# Fitting a nanobody to an acyl carrier protein

One serine sets this site apart: it lies in the Asp-Ser-Leu motif, where acyl carrier proteins attach their phosphopantetheine arm. The target is an acyl carrier protein from Streptomyces, and the binder is a nanobody. All structures and binding outcomes here are computed, not measured.

Target: MTSTMANSQQTTADKDELRAIVARVLELGTEEVTDDAGFRDDLGVDSLALLEIATQIEAAFGVSLTDDDISAADTLDEIQQLLDKARRSDS

Starting nanobody: DVQLVESGGGVVQPGGSLRLSCVASGYTVSDGATGWYRQAPGKEREKVAHILSNGRTGYADSAKGRFTISRDESKNTVYLQMNSLRPEDTAAYYCRAYVFRLRRSYWGQGTLVTVSS

Folding the sequences together gives this model.
């Protein structure tokens, strides 16, 4: 129970921090960066901008993300999946 | 008004070197991400290298070990140093920047590199 609640709160806090990073780099409100908003189609983010966002995520969470994985991701949910994968590999 | 102006292209022999420059105006190069791209005749444009706002760089496999991207903030310029050039490097080379404050990317007009004996 305690472990399950801590993991749920950690995952929610992770996504909120990811949203804040994306919103800050793009100078958007956090309400514009929804979980499934397309970075390219909905938010106008290109591949260079996405790589820059990734560097801030790597710094914030202490993980390493490949340029290829980041370039393939298009939503906040997909970035969360990459973060979860990276943490599993680094532990 | 954002502009990117490439220069430094030319004709060189195989094994030679060239240094390309991308002079930016209308924003500061450290407030964005910059990439060098190239397009050979009949081929798709491909990224060769990038440099991010924090200075982190990345390279395509075809460029690793031969090309170095860098920037000089005092001249607001991003460079591509190209060494050990081969005929396969012949292409038009383009600078591209994503300017975070403007939420937009920009392209330069290109500079031609020809590697031939």
């Amino acid at each position: 129970m305690t472990s399950t609640m801590a993991n749920s709160q950690q995952t929610t806090a992770d996504k909120d921090e990811l949203r804040a990073i994306v919103a800050r780099v793009l100078e958007l409100g956090t309400e514009e960066v929804t979980d499934d908003a397309g970075f390219r189609d909905d938010l106008g983010v290109d591949s260079l901008a996405l790589l820059e966002i990734a560097t801030q995520i790597e710094a914030a969470f202490g993980v390493s993300l490949t340029d290829d994985d980041i370039s393939a991701a298009d939503t906040l949910d997909e970035i969360q999946q990459l973060l979860d994968k990276a943490r599993r590999s680094d532990s | 008004d954002v502009q990117l102006v490439e220069s430094g292209g030319g004709v060189v022999q195989p094994g030679g070197s060239l240094r390309l420059s991308c002079v930016a105006s209308g924003y500061t190069v450290s407030d964005g991400a910059t990439g060098w791209y190239r397009q050979a005749p009949g081929k798709e444009r491909e990224k060769v290298a990038h440099i991010l706002s924090n200075g982190r760089t990345g390279y395509a496999d075809s460029a690793k070990g031969r090309f170095t991207i860098s920037r000089d903030e005092s001249k607001n310029t991003v460079y591509l140093q190209m060494n050990s050039l081969r005929p396969e490097d012949t292409a038009a080379y383009y600078c591209r920047a994503y300017v975070f404050r403007l939420r937009r990317s920009y392209w330069g007009q290109g500079t031609l590199v020809t590697v031939s004996s």

Numbering runs sequentially along each chain rather than following an antibody scheme. The target's serine, S47, lies between the loop residue D46 and a helical stretch bearing L48, L51 and E52. Each trial mutates the current lead, initially the starting nanobody, and is compared with it.

## Trial 1: L52R and Y98F

What happens with L52R in CDR2 and Y98F in CDR3?

Result: The variant is a far better predicted binder and becomes the current lead. Binder R52 keeps the leucine's contact with target L51, gives up target E52, and forms salt bridges with target E58 and D67. Binder F98 trades target D46 for V25, L48 and E52 while keeping A49. Binder Y37 and H50 also gain hydrogen bonds to target S47 and D67, respectively. A cation between acids and a nonpolar ring among nonpolar neighbors both make sense, but their contributions cannot be separated.

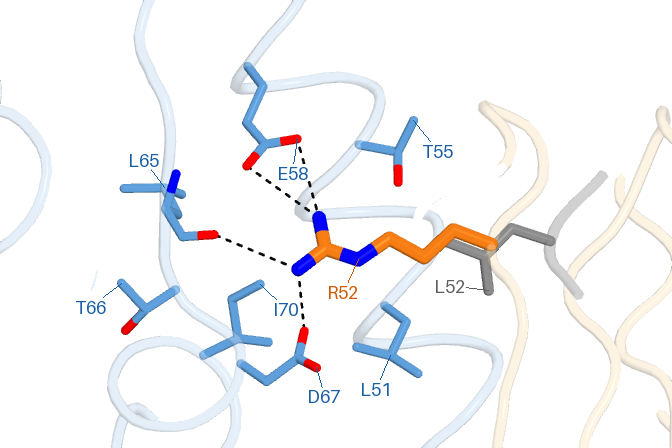
L52R near target L51, E58 and D67, with the old side chain gray, the new one orange and target residues blue. In every panel, a dashed line is a polar contact in that particular model; only those that persist from model to model count as bonds in the text.

## Trial 2: F100H and S105K

How does CDR3 respond to F100H with S105K?

Result: The modelled interaction gets weaker. Binder H100 keeps the phenylalanine's contact with target V25 but loses E52. Binder S105 hydrogen-bonds to target D46, whereas lysine only grazes it, so opposite charges do not guarantee a salt bridge. Binder R56 and R103 also lose hydrogen bonds to the target backbone.

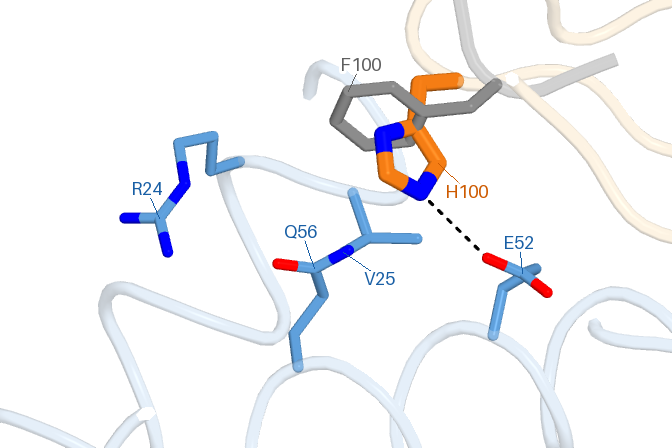
F100H beside target V25, E52 and Q56.

## Trial 3: G35W and H50V

What follows from G35W in CDR1 and H50V in CDR2?

Result: This is a much poorer predicted binder, with no reliable placement on the target. In the current lead, binder G35 lies just within reach of target L48, while binder H50 rests against target L51 and hydrogen-bonds to D67. Tryptophan may crowd the interface, and valine's side chain cannot make that bond.

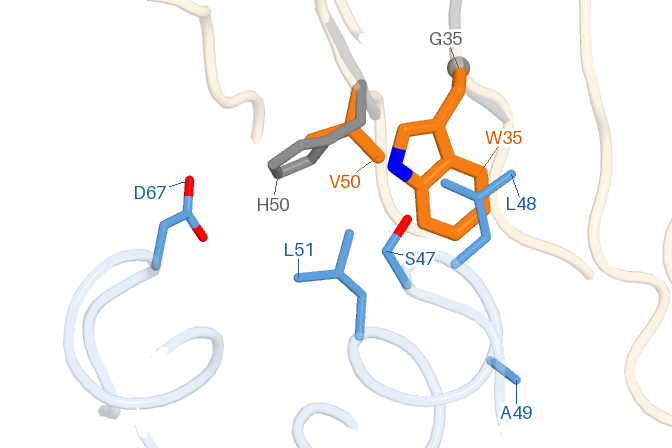
H50V and G35W laid onto the earlier design's pose, near target L48, L51 and D67.

## Trial 4: G58R

What does G58R do on its own in CDR2?

Result: The modelled interaction gets far weaker, and the binding geometry becomes uncertain. Binder G58 only skims target D67. Arginine would complement that acid, so the loss may reflect a shortage of room or a backbone that needs glycine.

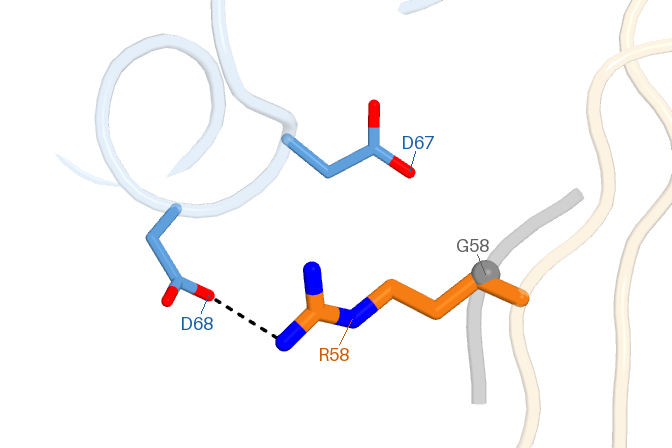
G58R near target D67 and D68.

## Trial 5: S53D and R56Y

How do S53D and R56Y, both in CDR2, fare?

Result: They give a far poorer predicted binder that cannot be positioned with confidence. In the current lead, binder S53 hydrogen-bonds to target E52, and binder R56 pairs with target E58 and bonds to the backbone of L65. Aspartate probably repels the nearby glutamate, while tyrosine cannot form a salt bridge.

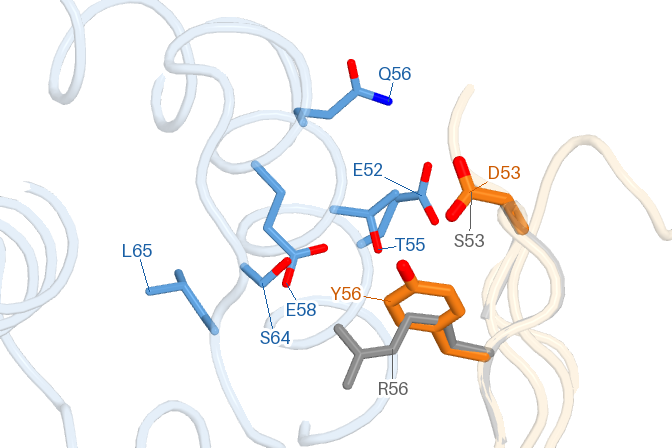
S53D and R56Y laid onto the earlier design's pose, near target E52, E58 and L65.

## Trial 6: G35K

What comes of G35K alone in CDR1?

Result: The modelled interaction weakens sharply, leaving no dependable pose. Lysine puts a long, charged side chain where binder G35 faintly touches target L48. This mutation suffices for the loss, suggesting a tight spot unsuited to bulk or charge.

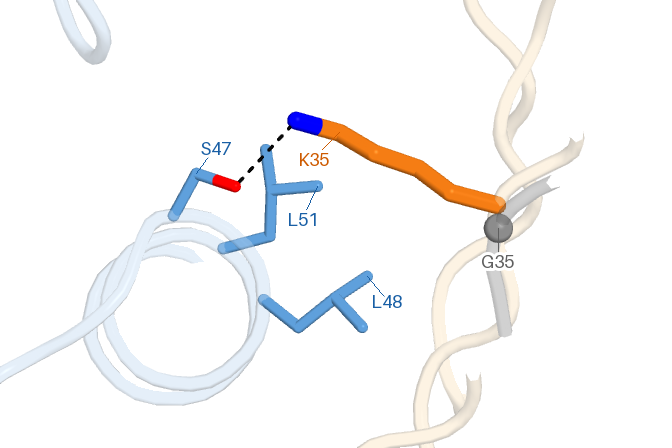
G35K near target S47, L48 and L51.

## Trial 7: G35D and R52T

And if G35D in CDR1 accompanies R52T in CDR2?

Result: The pair makes a much poorer predicted binder, with an unresolved pose. Aspartate brings a charge near target L48, and threonine cannot replace binder R52's salt bridges to target E58 and D67. Either could be responsible.

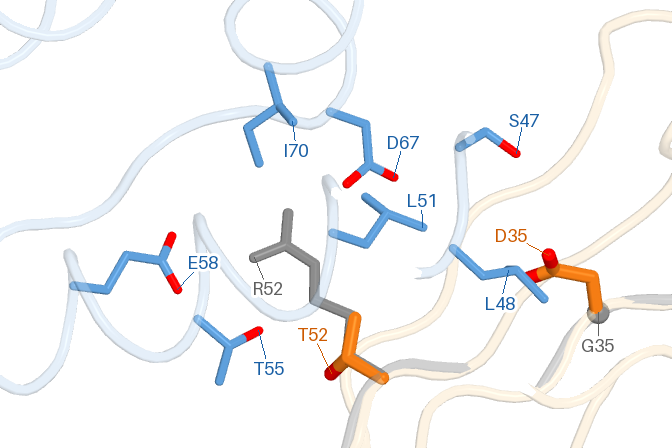
R52T and G35D laid onto the earlier design's pose, near target L48, E58 and D67.

## Trial 8: H50Y and R103Y

What do two tyrosines, H50Y in CDR2 and R103Y in CDR3, bring?

Result: The variant is a poorer predicted binder. Binder Y50 keeps the histidine's contact with target L51 and its hydrogen bond to D67. Binder Y103 lies against target R24, V25 and E27 but lacks the arginine's bond to the R24 backbone. Binder Y37 also loses its bond to target S47. The added ring contacts apparently do not repay these losses.

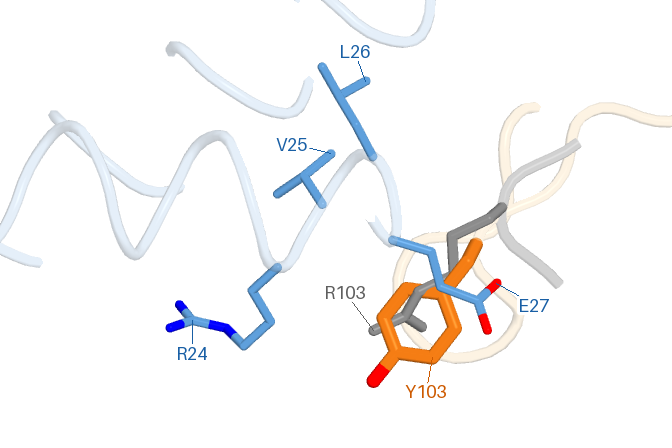
R103Y beside target R24, V25 and E27.

## Trial 9: R103H

How does R103H alone compare in CDR3?

Result: The modelled interaction gets stronger, and this variant becomes the current lead. Like the arginine, binder H103 hydrogen-bonds to the backbone of target R24 and touches E27, but it also bonds to the backbone of V25. A compact polar ring seems well matched to the exposed backbone at this helix end.

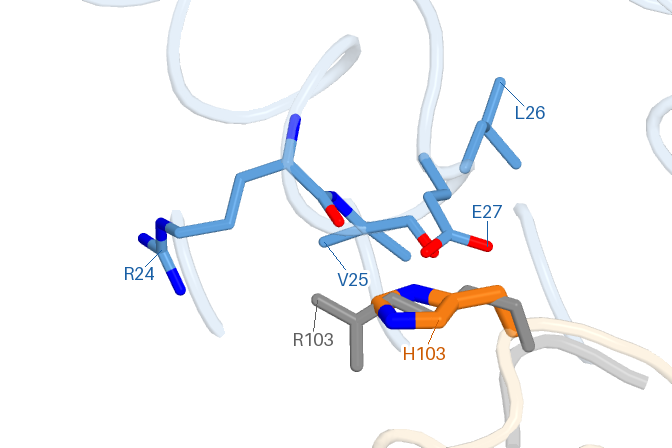
R103H beside target R24, V25, L26 and E27.

## Trial 10: D31S

Does D31S in CDR1 matter?

Result: Predicted binding is about the same, so the current lead stays. Neither aspartate nor serine has lasting contact with the target, which probably explains the indifference. Binder H50 loses some packing against target D67 without evident cost.

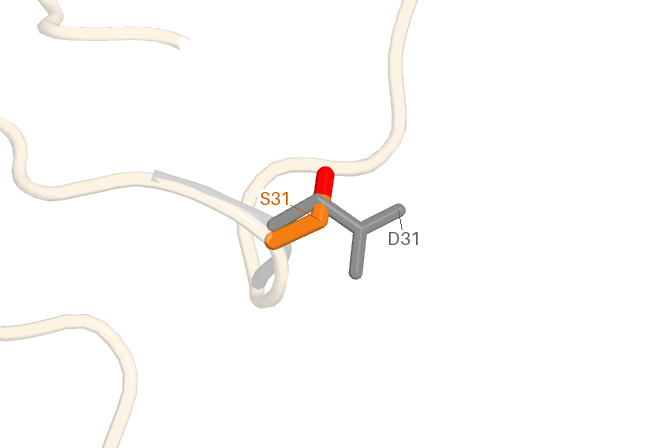
D31S, with no target residue close enough to be drawn.

## Trial 11: A33Y and R96N

What is the effect of A33Y in CDR1 with R96N in CDR3?

Result: The modelled interaction gets much weaker, and no trustworthy complex emerges. In the current lead, binder A33 and R96 both rest against target L48, and R96 forms a salt bridge with target D46. Tyrosine may be too large, while asparagine removes the charge.

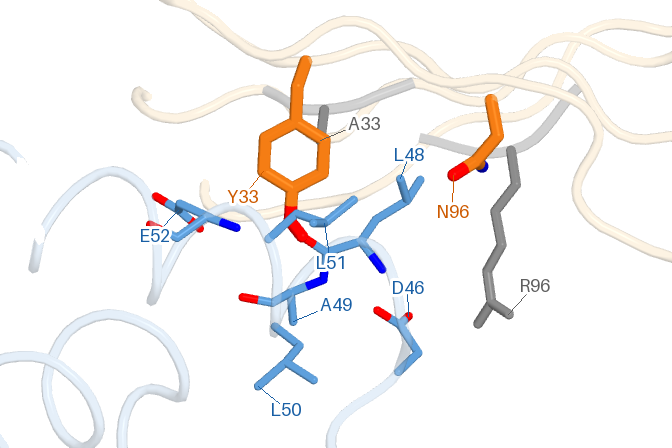
A33Y and R96N near target D46, L48 and E52.

## Trial 12: A33L and S53M

What about A33L in CDR1 with S53M in CDR2?

Result: This is a far poorer predicted binder, of uncertain orientation. Leucine may overfill the space between binder position 33 and target L48, and methionine gives up the hydroxyl that binder S53 offers target E52.

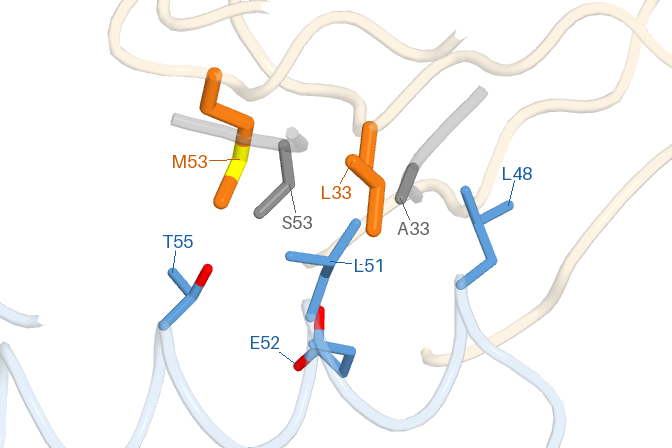
A33L and S53M near target L48, L51 and E52.

## Trial 13: G32N and A97V

Where do G32N in CDR1 and A97V in CDR3 lead?

Result: The modelled interaction is essentially unchanged, and the mutations are not kept. Binder N32 loses the glycine's faint contact with target E52, while V97, like the alanine, only brushes target L48. Binder R52 loses its salt bridge to target D67, suggesting that this pairing is not indispensable.

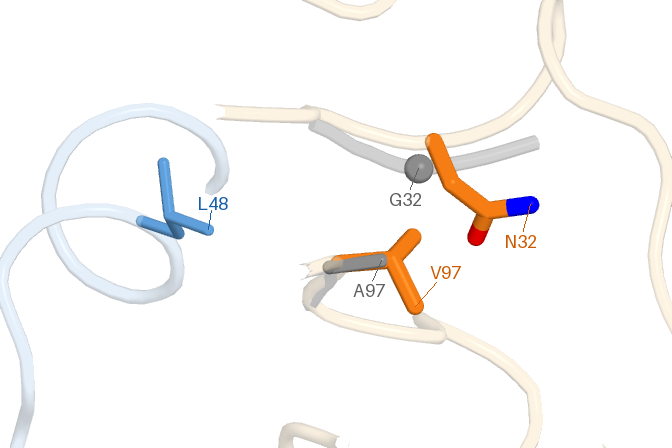
A97V and G32N, with target L48.

## Trial 14: A33V

What changes with A33V alone in CDR1?

Result: The variant is a comparable predicted binder, and the current lead stands. Binder V33 extends the alanine's contact with target L48 to L51 and E52, and binder F100 reaches target R24. There seems to be room for valine, though the added contact brings no clear gain.

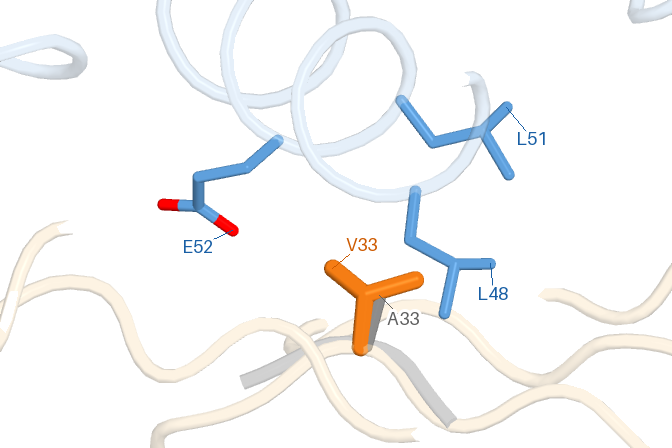
A33V beside target L48, L51 and E52.

## Trial 15: T34E and F100L

How do T34E in CDR1 and F100L in CDR3 perform together?

Result: They yield a better predicted binder, which becomes the current lead. Binder L100 keeps the phenylalanine's contact with target V25 and exchanges Q56 for E52. Binder E34, like the threonine, hardly meets target L48, while framework K47 of the binder gains a hydrogen bond to target S47. Leucine may fit more snugly, or glutamate may act indirectly; the trial cannot tell these apart.

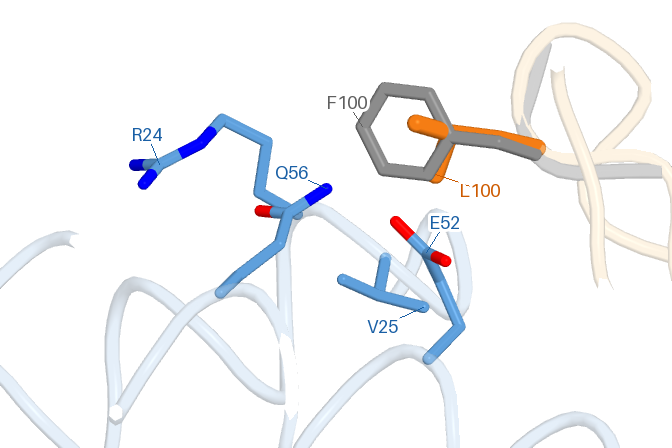
F100L beside target V25, E52 and Q56.

## Trial 16: H50R and F98Y

What happens when H50R in CDR2 joins F98Y in CDR3?

Result: The modelled interaction gets far weaker, with no credible pose. Arginine may fit poorly where binder H50 meets target L51 and D67. Tyrosine returns a hydroxyl to the ring lying against target V25, L48, A49 and E52. The starting nanobody has contacts through Y98, so that hydroxyl alone need not prevent docking.

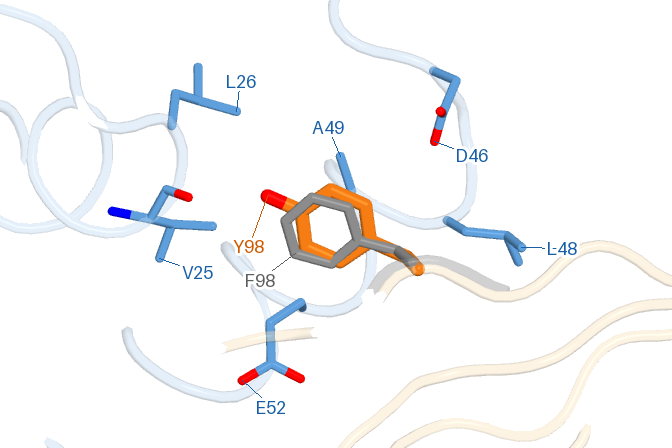
F98Y laid onto the earlier design's pose, near target V25, L48, A49 and E52.

## Trial 17: R52K and G58Q

How does CDR2 take R52K with G58Q?

Result: The variant is a much poorer predicted binder. Binder K52 keeps the salt bridge to target D67 but loses the arginine's links to L51, T55 and E58. Binder Q58 presses against target D67, which the glycine only skims, and binder H50 loses its hydrogen bond to that acid. Binder K47's bond to target S47 also disappears. Lysine's narrower bonding capacity and crowding by glutamine may both contribute.

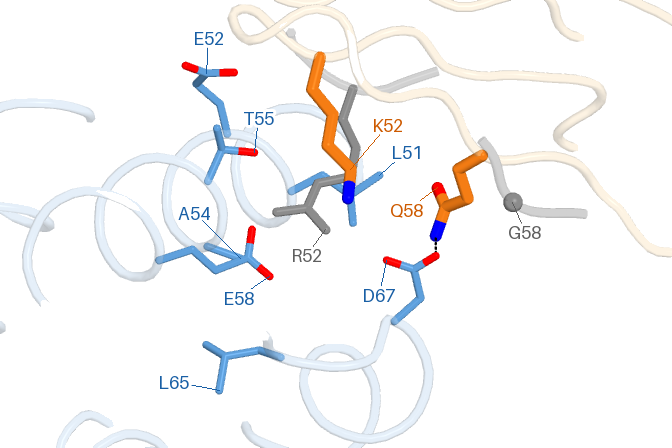
R52K and G58Q near target L51, T55, E58 and D67.

## Trial 18: S53Q and L100F

What results from S53Q in CDR2 with L100F in CDR3?

Result: The modelled interaction gets much weaker. Binder Q53 scarcely reaches target E52, losing the serine's hydrogen bond. Binder F100 keeps the leucine's contact with target E52 but loses V25, and binder R52 comes away from target L51. Earlier leads accommodate F100, which casts suspicion on the glutamine without proving it responsible.

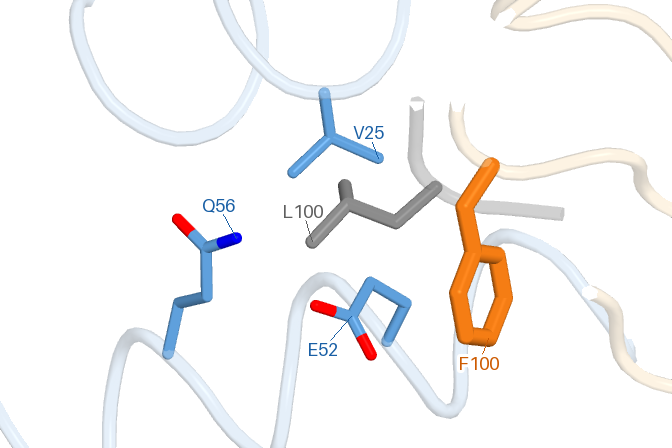
L100F beside target V25, E52 and Q56.

## The final design

The best design comes from trial 15 and carries T34E, L52R, Y98F, F100L and R103H. It is a far better predicted binder than the starting nanobody, with a confidently modelled interface.

Final nanobody: DVQLVESGGGVVQPGGSLRLSCVASGYTVSDGAEGWYRQAPGKEREKVAHIRSNGRTGYADSAKGRFTISRDESKNTVYLQMNSLRPEDTAAYYCRAFVLRLHRSYWGQGTLVTVSS

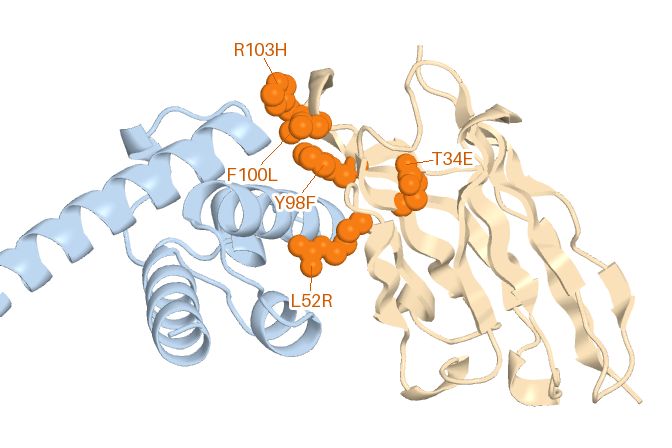
The whole final complex, with the target pale blue, the binder pale orange and side chains that differ from the start as orange spheres.

## What this target wants

The predictions favor a nonpolar center surrounded by well-placed polar partners. Binder F98 and L100 cover the surface around target V25, A49 and E52, and a small side chain at binder 33, alanine or valine, meets target L48.

For the target's acids, the favored partners are binder R52 and R56 at E58, R52 and H50 at D67, R96 and S105 at D46, and S53 at E52. Binder Y37 and K47 hydrogen-bond to target S47, and H103 suits the backbone of target R24 and V25. Apart from H103, these preferences rest on modelled contacts and paired mutations.

The predictions argue against replacing binder G35 or G58, even when the new charge looks complementary. With less certainty, they also disfavor large side chains at binder 33, substitutes for H50 or S53, and loss of the arginines at 52, 56 and 96.